The target is the Chromosomal replication initiator DnaA C-terminal domain-containing protein from Bacteroides.

Target sequence (residues cited without a prefix): MCKSEIFAEILNLVGKETEVSTELILSSSKVTEVVDARSIVVFFLTEYGLYPEQIAALLHKTSASIRYLISTFESRKNTNKMIAIYLQNIRKSLANEC

Starting antibody Fv (heavy chain H:, light chain L:, each numbered sequentially): VH: QVQLQESGPGLVKPSETLSLTCTVSGFSISSSYWHWVRQAPGKGLEWLGVIDFDGQAHYNTPFTSRLTISVDTSKNQFSLKLSSVTAADTAVYYCARQFRNGYDHWGQGTLVTVSS VL: EIVLTQSPDFQSVTPKEKVTITCRASQSVLTAMHWYQQKPDQSPKLLIKHSDELESGIPSRFSGSGSGTDFTLTINSLEAEDAATYYCQQAVEPPLTFGQGTKLEIK

This is the structural model for those sequences.
Amino acid sequence: MCKSEIFAEILNLVGKETEVSTELILSSSKVTEVVDARSIVVFFLTEYGLYPEQIAALLHKTSASIRYLISTFESRKNTNKMIAIYLQNIRKSLANEC
Amino acid sequence: QVQLQESGPGLVKPSETLSLTCTVSGFSISSSYWHWVRQAPGKGLEWLGVIDFDGQAHYNTPFTSRLTISVDTSKNQFSLKLSSVTAADTAVYYCARQFRNGYDHWGQGTLVTVSS
Amino acid sequence: EIVLTQSPDFQSVTPKEKVTITCRASQSVLTAMHWYQQKPDQSPKLLIKHSDELESGIPSRFSGSGSGTDFTLTINSLEAEDAATYYCQQAVEPPLTFGQGTKLEIK
Repeated sequence: MCKSEIFAEILNLVGKETEVSTELILSSSKVTEVVDARSIVVFFLTEYGLYPEQIAALLHKTSASIRYLISTFESRKNTNKMIAIYLQNIRKSLANEC
Repeated sequence: QVQLQESGPGLVKPSETLSLTCTVSGFSISSSYWHWVRQAPGKGLEWLGVIDFDGQAHYNTPFTSRLTISVDTSKNQFSLKLSSVTAADTAVYYCARQFRNGYDHWGQGTLVTVSS
Repeated sequence: EIVLTQSPDFQSVTPKEKVTITCRASQSVLTAMHWYQQKPDQSPKLLIKHSDELESGIPSRFSGSGSGTDFTLTINSLEAEDAATYYCQQAVEPPLTFGQGTKLEIK
């Protein structure tokens, strides 16, 4: 799956699983549930080999913003136990090869 | 089956350019990330850089001024050029394929010695 | 740059025993941690990807765990063929980095 196709797939799967619209995920919203979903998108894009600067371009954010989401993800998982469940469910749906 | 093979001169003189090619078979080069990694004798693995399927390269910090990684899709090859070499550049050089953040295929490695 | 520190540097182990190797990252790498085995005069071989996913063809005695900064590679019942050097590697961002390696020998 090519870079643009994997981004669209991840965004759709996260939006569906978290029940946060893809429009909100891509927005500047700092609402906890939206930032949780955005962090999950960053997690899966990292798994597919995208680096912070590339992820920032796709999400229309800064590289520093992406690194912040990466640095806080473990704490976010501990605060919202549903995140682990979302990760497991989304991973089952993701393609293994491009 | 995906196979990677490094090729190039095994001996390079100081101050000259080290040039290696990785030939990929069994897979299209335009659909993965392609890395160069080296290992000095008796030492650990050192990442040199990557070229992605969009042709964008990223280099390890100490090599940004003298390392170039490029791809030739018509030959299904990617290459490394390291300029101004010294004895510190003596190492086994590996090419590797990345899919989903792991190096699932490696070349067999080629020793390059930098010596007068 | 994300520094990966492995422990131990070296271990001499009796066959059939359990071996644990750790890798600590200087900052979070999510689960983007991979483990490689390298035998003398051979290329590295991928064992574990994404912290805990066993690569196809790798014996089930190998397992991995961890998230964030602390990661573990476990060999549940060591076999003679497992004598090798093991490396962890982060793939979150350039420069991509490897741990310094852990050499296992058989007693």

All structures and effects on binding are computed rather than measured, and reflect how a structure prediction model judges the interface.

The first variant combines H:R100->I with L:E93->V and is a far poorer predicted binder than the starting design, the initial reference. In that design, H:R100 in CDR-H3 forms a salt bridge with E47, lies against Y48 and hydrogen-bonds to N96, while L:E93 in CDR-L3 touches P52 and pairs with R67. Branched hydrophobic side chains cannot supply these polar interactions, but the variant has no reliable pose and neither replacement can be blamed alone.

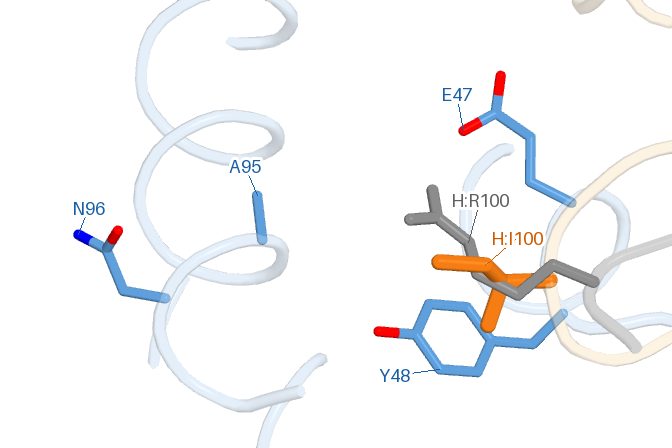
H:R100->I near E47, Y48, A95 and N96, with the old side chain gray, the new one orange and target residues blue. Only one of the repeated predictions is pictured each time, with dashes for its possible hydrogen bonds; a bond that most other predictions lack is treated as absent in the text.

Introducing H:F53->D and H:H58->Y gives a better predicted binder. Both lie in CDR-H2. Where phenylalanine rested against K3, aspartate forms a salt bridge, and the new tyrosine keeps the histidine's contact with Y51. Elsewhere, H:R100 gains a hydrogen bond to Y48 and H:Y33 loses its packing against G49. Another acid beside the target lysine plausibly helps, although the two effects are not separated. This variant becomes the reference.

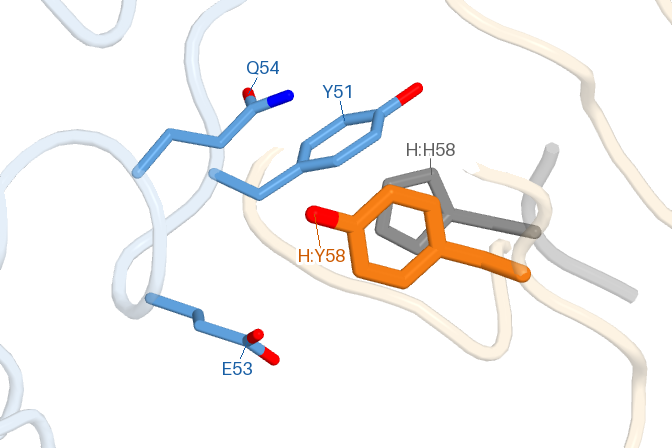
H:H58->Y with Y51, E53 and Q54.

With H:D53->V alone, the design is a much poorer predicted binder. The salt bridge to K3 disappears, and valine finds no lasting partner. The pose also shifts, and H:N101 loses its contacts with T46 and E47, suggesting that this CDR-H2 position influences how the whole Fv sits.

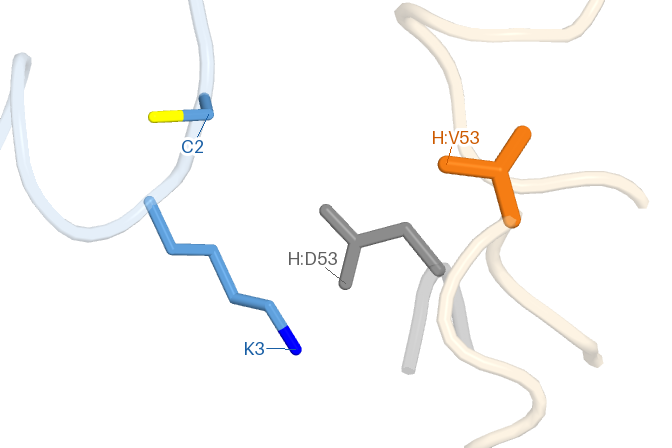
H:D53->V beside C2 and K3.

The pair H:Y58->K and L:S28->P leaves predicted binding about the same. Lysine only grazes Y51 and E53, giving up the aromatic packing, whereas proline in CDR-L1 settles against S71, which serine scarcely reached. The backbone of L:G68 gains a hydrogen bond to E74, and H:D52 loses one to Q54. Gains and losses may cancel, and neither replacement is kept.

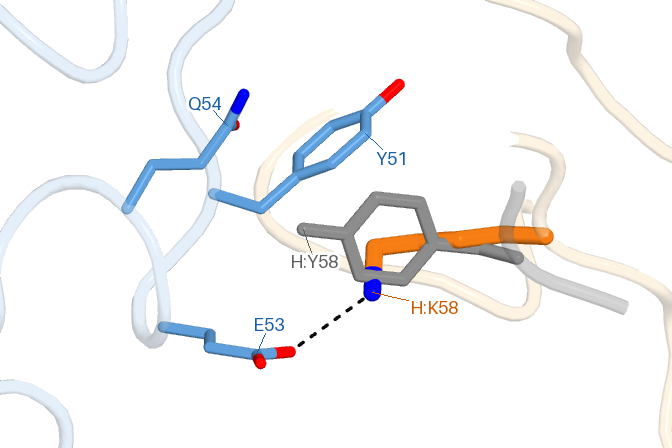
H:Y58->K with Y51, E53 and Q54.

In CDR-L2, L:H50->Y produces a far poorer predicted binder. Tyrosine lies against E47 as histidine did and adds a hydrogen bond to its backbone, while H:R100 trades its hydrogen bond to Y48 for a salt bridge with E47. These contacts do not explain so large a decline.

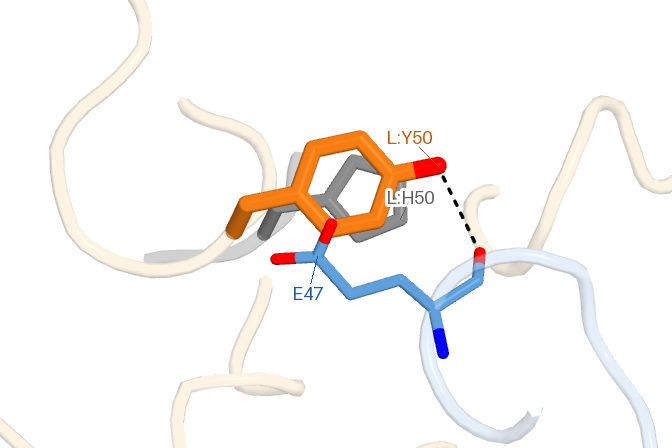
L:H50->Y next to E47.

The variant carrying H:Y33->T and H:R100->Q is a much poorer predicted binder. In the reference, H:Y33 of CDR-H1 leans on Y51, and H:R100 both packs against and hydrogen-bonds to Y48. The replacements shorten both side chains and remove a ring and a positive charge. Either loss could matter, but the variant cannot be placed with confidence.

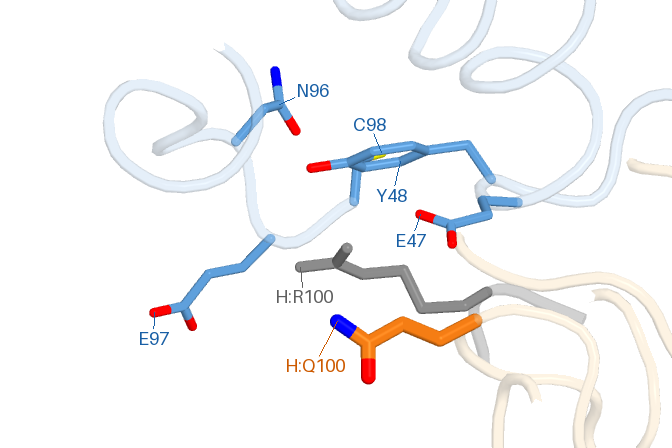
H:R100->Q, overlaid on the reference pose, with E47, Y48, N96, E97 and C98.

Combining H:Y33->R with L:L96->Y makes neither a better nor a poorer predicted binder. Arginine exchanges packing against Y51 for a hydrogen bond to the G49 backbone, a gain perhaps offset by the like charge of nearby K3. In CDR-L3, leucine only brushes Y51, and tyrosine likewise skims G49 and Y51. The reference is retained.

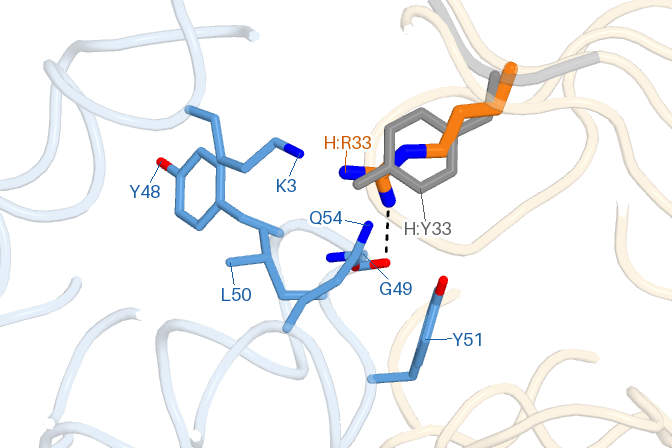
H:Y33->R among K3, Y48, G49, L50, Y51 and Q54.

Together, H:R100->S and L:L30->G yield a far poorer predicted binder. L:L30 in CDR-L1 ordinarily sits against a largely hydrophobic helical patch formed by F43, T46, I70 and F73. Glycine has no side chain to cover it, and serine is probably too short to reproduce the arginine's contact with Y48. No dependable pose emerges, and the share of each replacement is unknown.

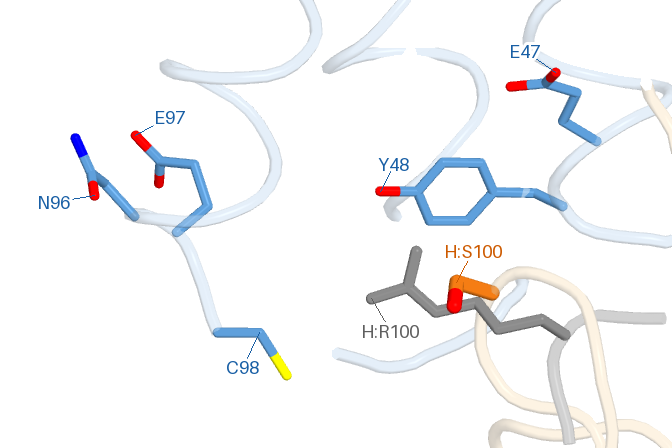
H:R100->S with E47, Y48, N96, E97 and C98.

The replacements H:N101->K and L:V92->W also make a much poorer predicted binder. Both original residues meet the same target helix: the CDR-H3 asparagine hydrogen-bonds to the T46 backbone and touches E47, and the CDR-L3 valine rests on T46. Two larger side chains may crowd this region, although the modelled pose is too uncertain to show it.

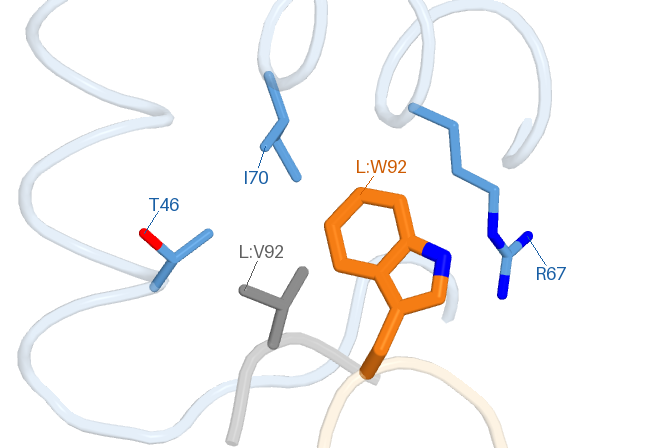
L:V92->W near T46, R67 and I70.

On its own, L:P94->G results in a far poorer predicted binder. Proline in CDR-L3 presses against Y51, which glycine hardly reaches, and the hydrogen bond from H:D52 to Q54 is lost. New backbone hydrogen bonds, from H:S31 to M1 and H:N101 to E47, do not compensate, nor does closer contact between L:L96 and Y51. Proline probably contributes both a packing surface and a restrained loop.

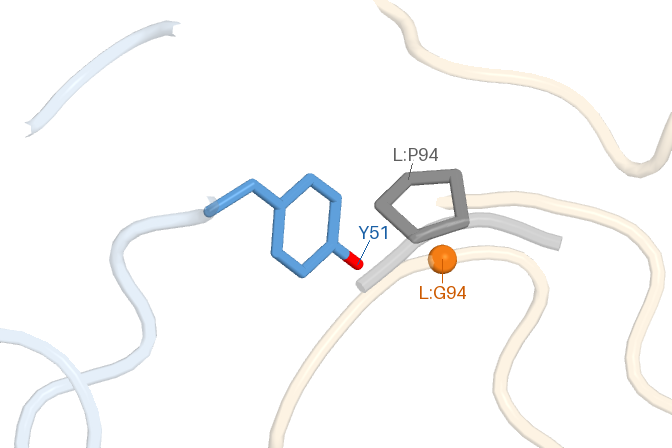
L:P94->G beside Y51.

When H:R100->K accompanies L:E93->L, the variant is a much poorer predicted binder. Lysine still lies against Y48 but makes no hydrogen bond to it, and leucine still touches P52 and R67 but cannot form the salt bridge. Added contacts from H:V50 to Y51 and from L:H50 to the E47 backbone do not make up the difference. Preserving the packing and the CDR-H3 charge thus appears insufficient in this combination.

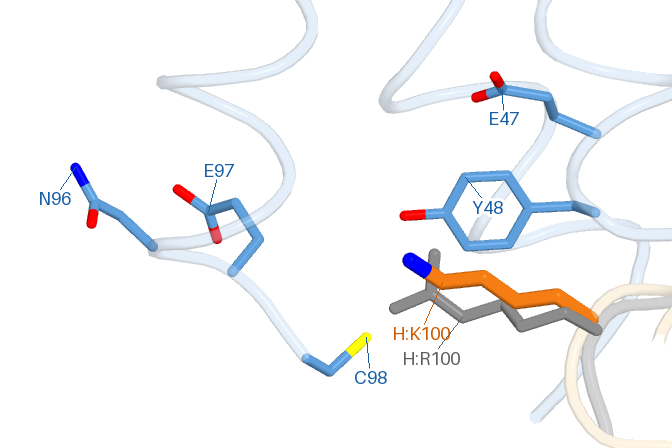
H:R100->K with E47, Y48, N96, E97 and C98.

A variant with H:D53->E and L:E93->A is a comparable predicted binder to the reference, and is not carried forward. Glutamate keeps a negative charge against K3, though without the salt bridge. Alanine retains P52 but loses R67, and H:Q98 gains a hydrogen bond to the G49 backbone. The R67 salt bridge seems dispensable here, which points tentatively to H:R100 in the earlier variants that changed both it and L:E93.

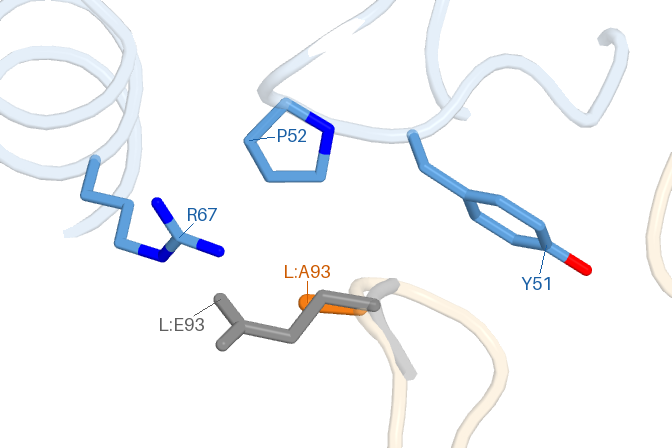
L:E93->A with Y51, P52 and R67.

The adjacent replacements H:D53->Q and H:D54->A give a far poorer predicted binder. Each aspartate forms a salt bridge with K3 in the reference, and with both neutralized the Fv has no trustworthy placement. Set beside the tolerated glutamate, this suggests that negative charge around K3 matters more than one exact pairing.

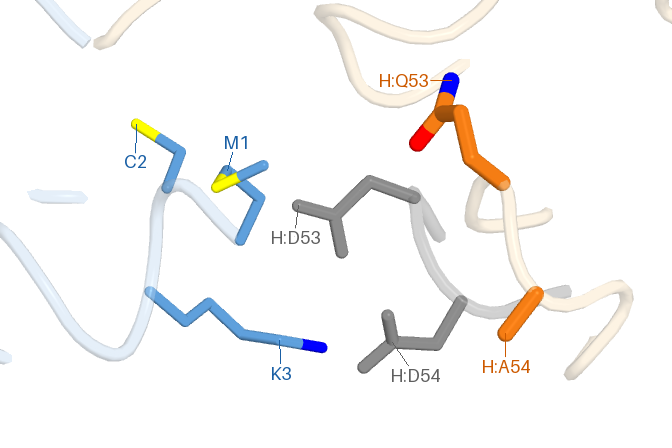
H:D53->Q and H:D54->A, overlaid on the reference pose, with M1, C2 and K3.

Pairing H:Y33->D with L:L30->M makes the design a much poorer predicted binder. Aspartate puts a charge where a ring met Y51, and flexible methionine may fit the patch around F43 less well than branched leucine. Both explanations are tentative, since the pose is unresolved and neither replacement is tested alone.

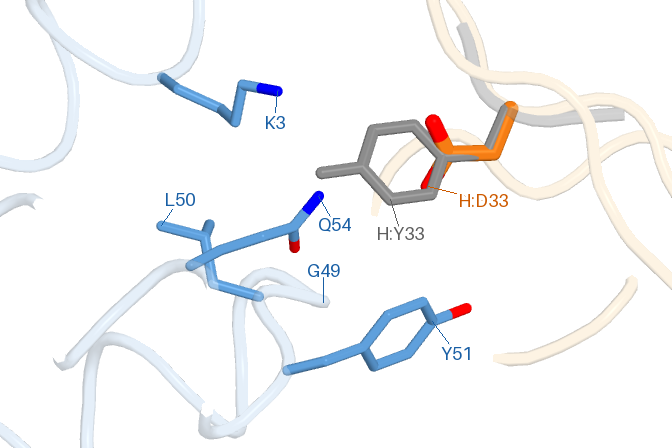
H:Y33->D, overlaid on the reference pose, with K3, G49, L50, Y51 and Q54.

With L:P94->L, the variant is a poorer predicted binder. Leucine maintains contact with Y51, but H:Y58 loses its own, despite new contacts from H:Y33 to Q54, H:Q98 to G49 and L:L96 to Y51. The decline is milder than with glycine, consistent with leucine supplying a nonpolar surface but lacking proline's compact, rigid shape.

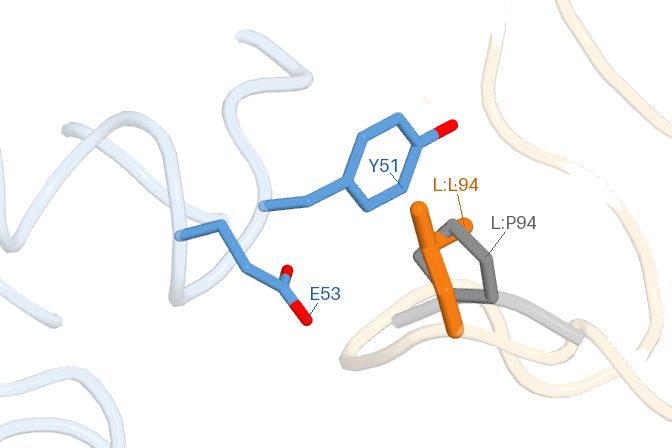
L:P94->L near Y51 and E53.

Tested singly, L:L96->Y leaves predicted binding essentially unchanged and is not adopted. Leucine makes only glancing contact with Y51, as tyrosine does with G49 and Y51. H:R100 gains a salt bridge to E47, while its hydrogen bond to Y48 and that of H:D52 to Q54 disappear. The position appears peripheral enough to accept either side chain.

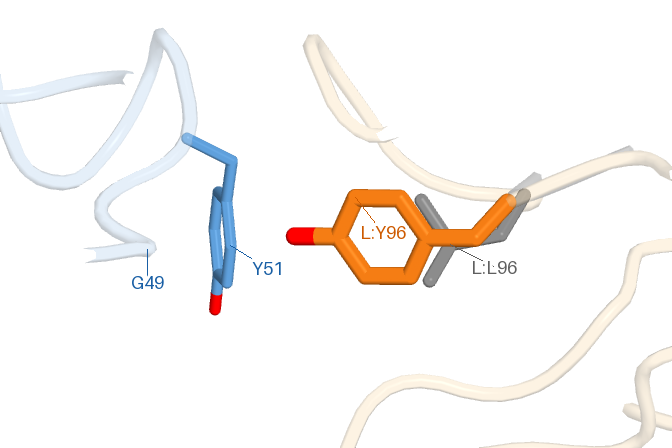
L:L96->Y with G49 and Y51.

The replacement H:N101->S produces a better predicted binder and becomes the reference. Serine gives up the asparagine's hydrogen bond to the T46 backbone and its packing against E47, and only skims the stretch from T46 to G49. Meanwhile, H:V50 comes against Y51 and L:H50 hydrogen-bonds to the E47 backbone. A smaller residue may let neighbouring loops settle more favorably, since serine's own contacts do not explain the gain.

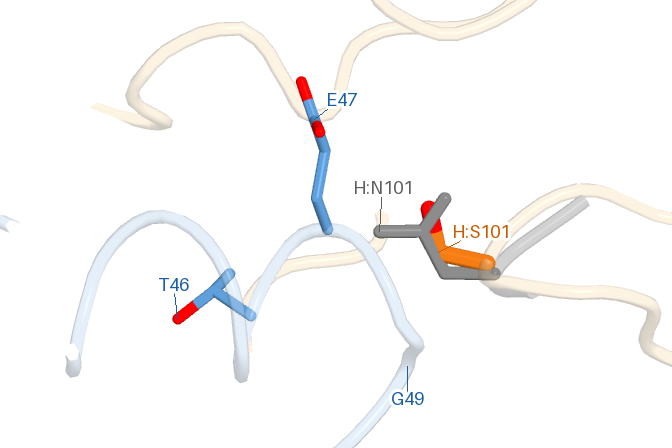
H:N101->S beside T46, E47 and G49.

The best design overall carries H:F53->D, H:H58->Y and H:N101->S. It is a far better predicted binder than the starting design, and its interface is modelled with confidence.

Final sequence: VH: QVQLQESGPGLVKPSETLSLTCTVSGFSISSSYWHWVRQAPGKGLEWLGVIDDDGQAYYNTPFTSRLTISVDTSKNQFSLKLSSVTAADTAVYYCARQFRSGYDHWGQGTLVTVSS VL: EIVLTQSPDFQSVTPKEKVTITCRASQSVLTAMHWYQQKPDQSPKLLIKHSDELESGIPSRFSGSGSGTDFTLTINSLEAEDAATYYCQQAVEPPLTFGQGTKLEIK

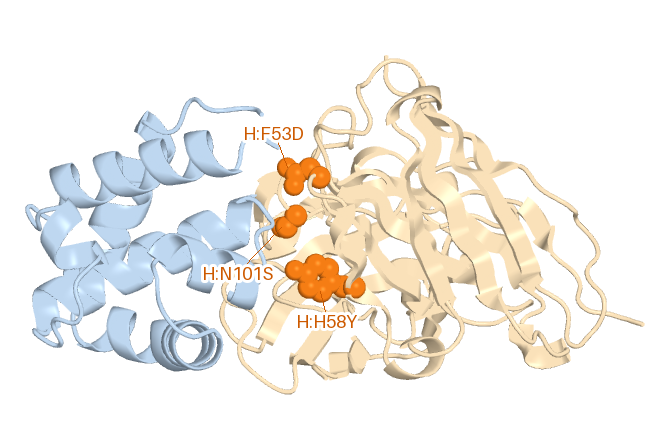
The final complex, with the target pale blue, the binder pale orange and side chains that differ from the start as orange spheres.

Against this target, the predictions favor acids at H:53 and H:54 facing K3, and a nonpolar surround for Y51 built from H:Y33, H:V50, H:Y58 and especially L:P94. They favor a small residue, serine, at H:101, and histidine over tyrosine at L:50 beside E47. They also support keeping H:R100 against Y48, L:L30 on the patch around F43 and a compact L:V92 against T46, although these positions are only ever changed alongside another. There is more latitude at L:96 and, in the combinations tried, at L:28, for arginine at H:33, for lysine at H:58 and for alanine at L:93. For predicted binding, the changes to avoid are neutralizing the CDR-H2 acids, replacing L:P94 or H:R100, and adding bulk at both positions that meet T46.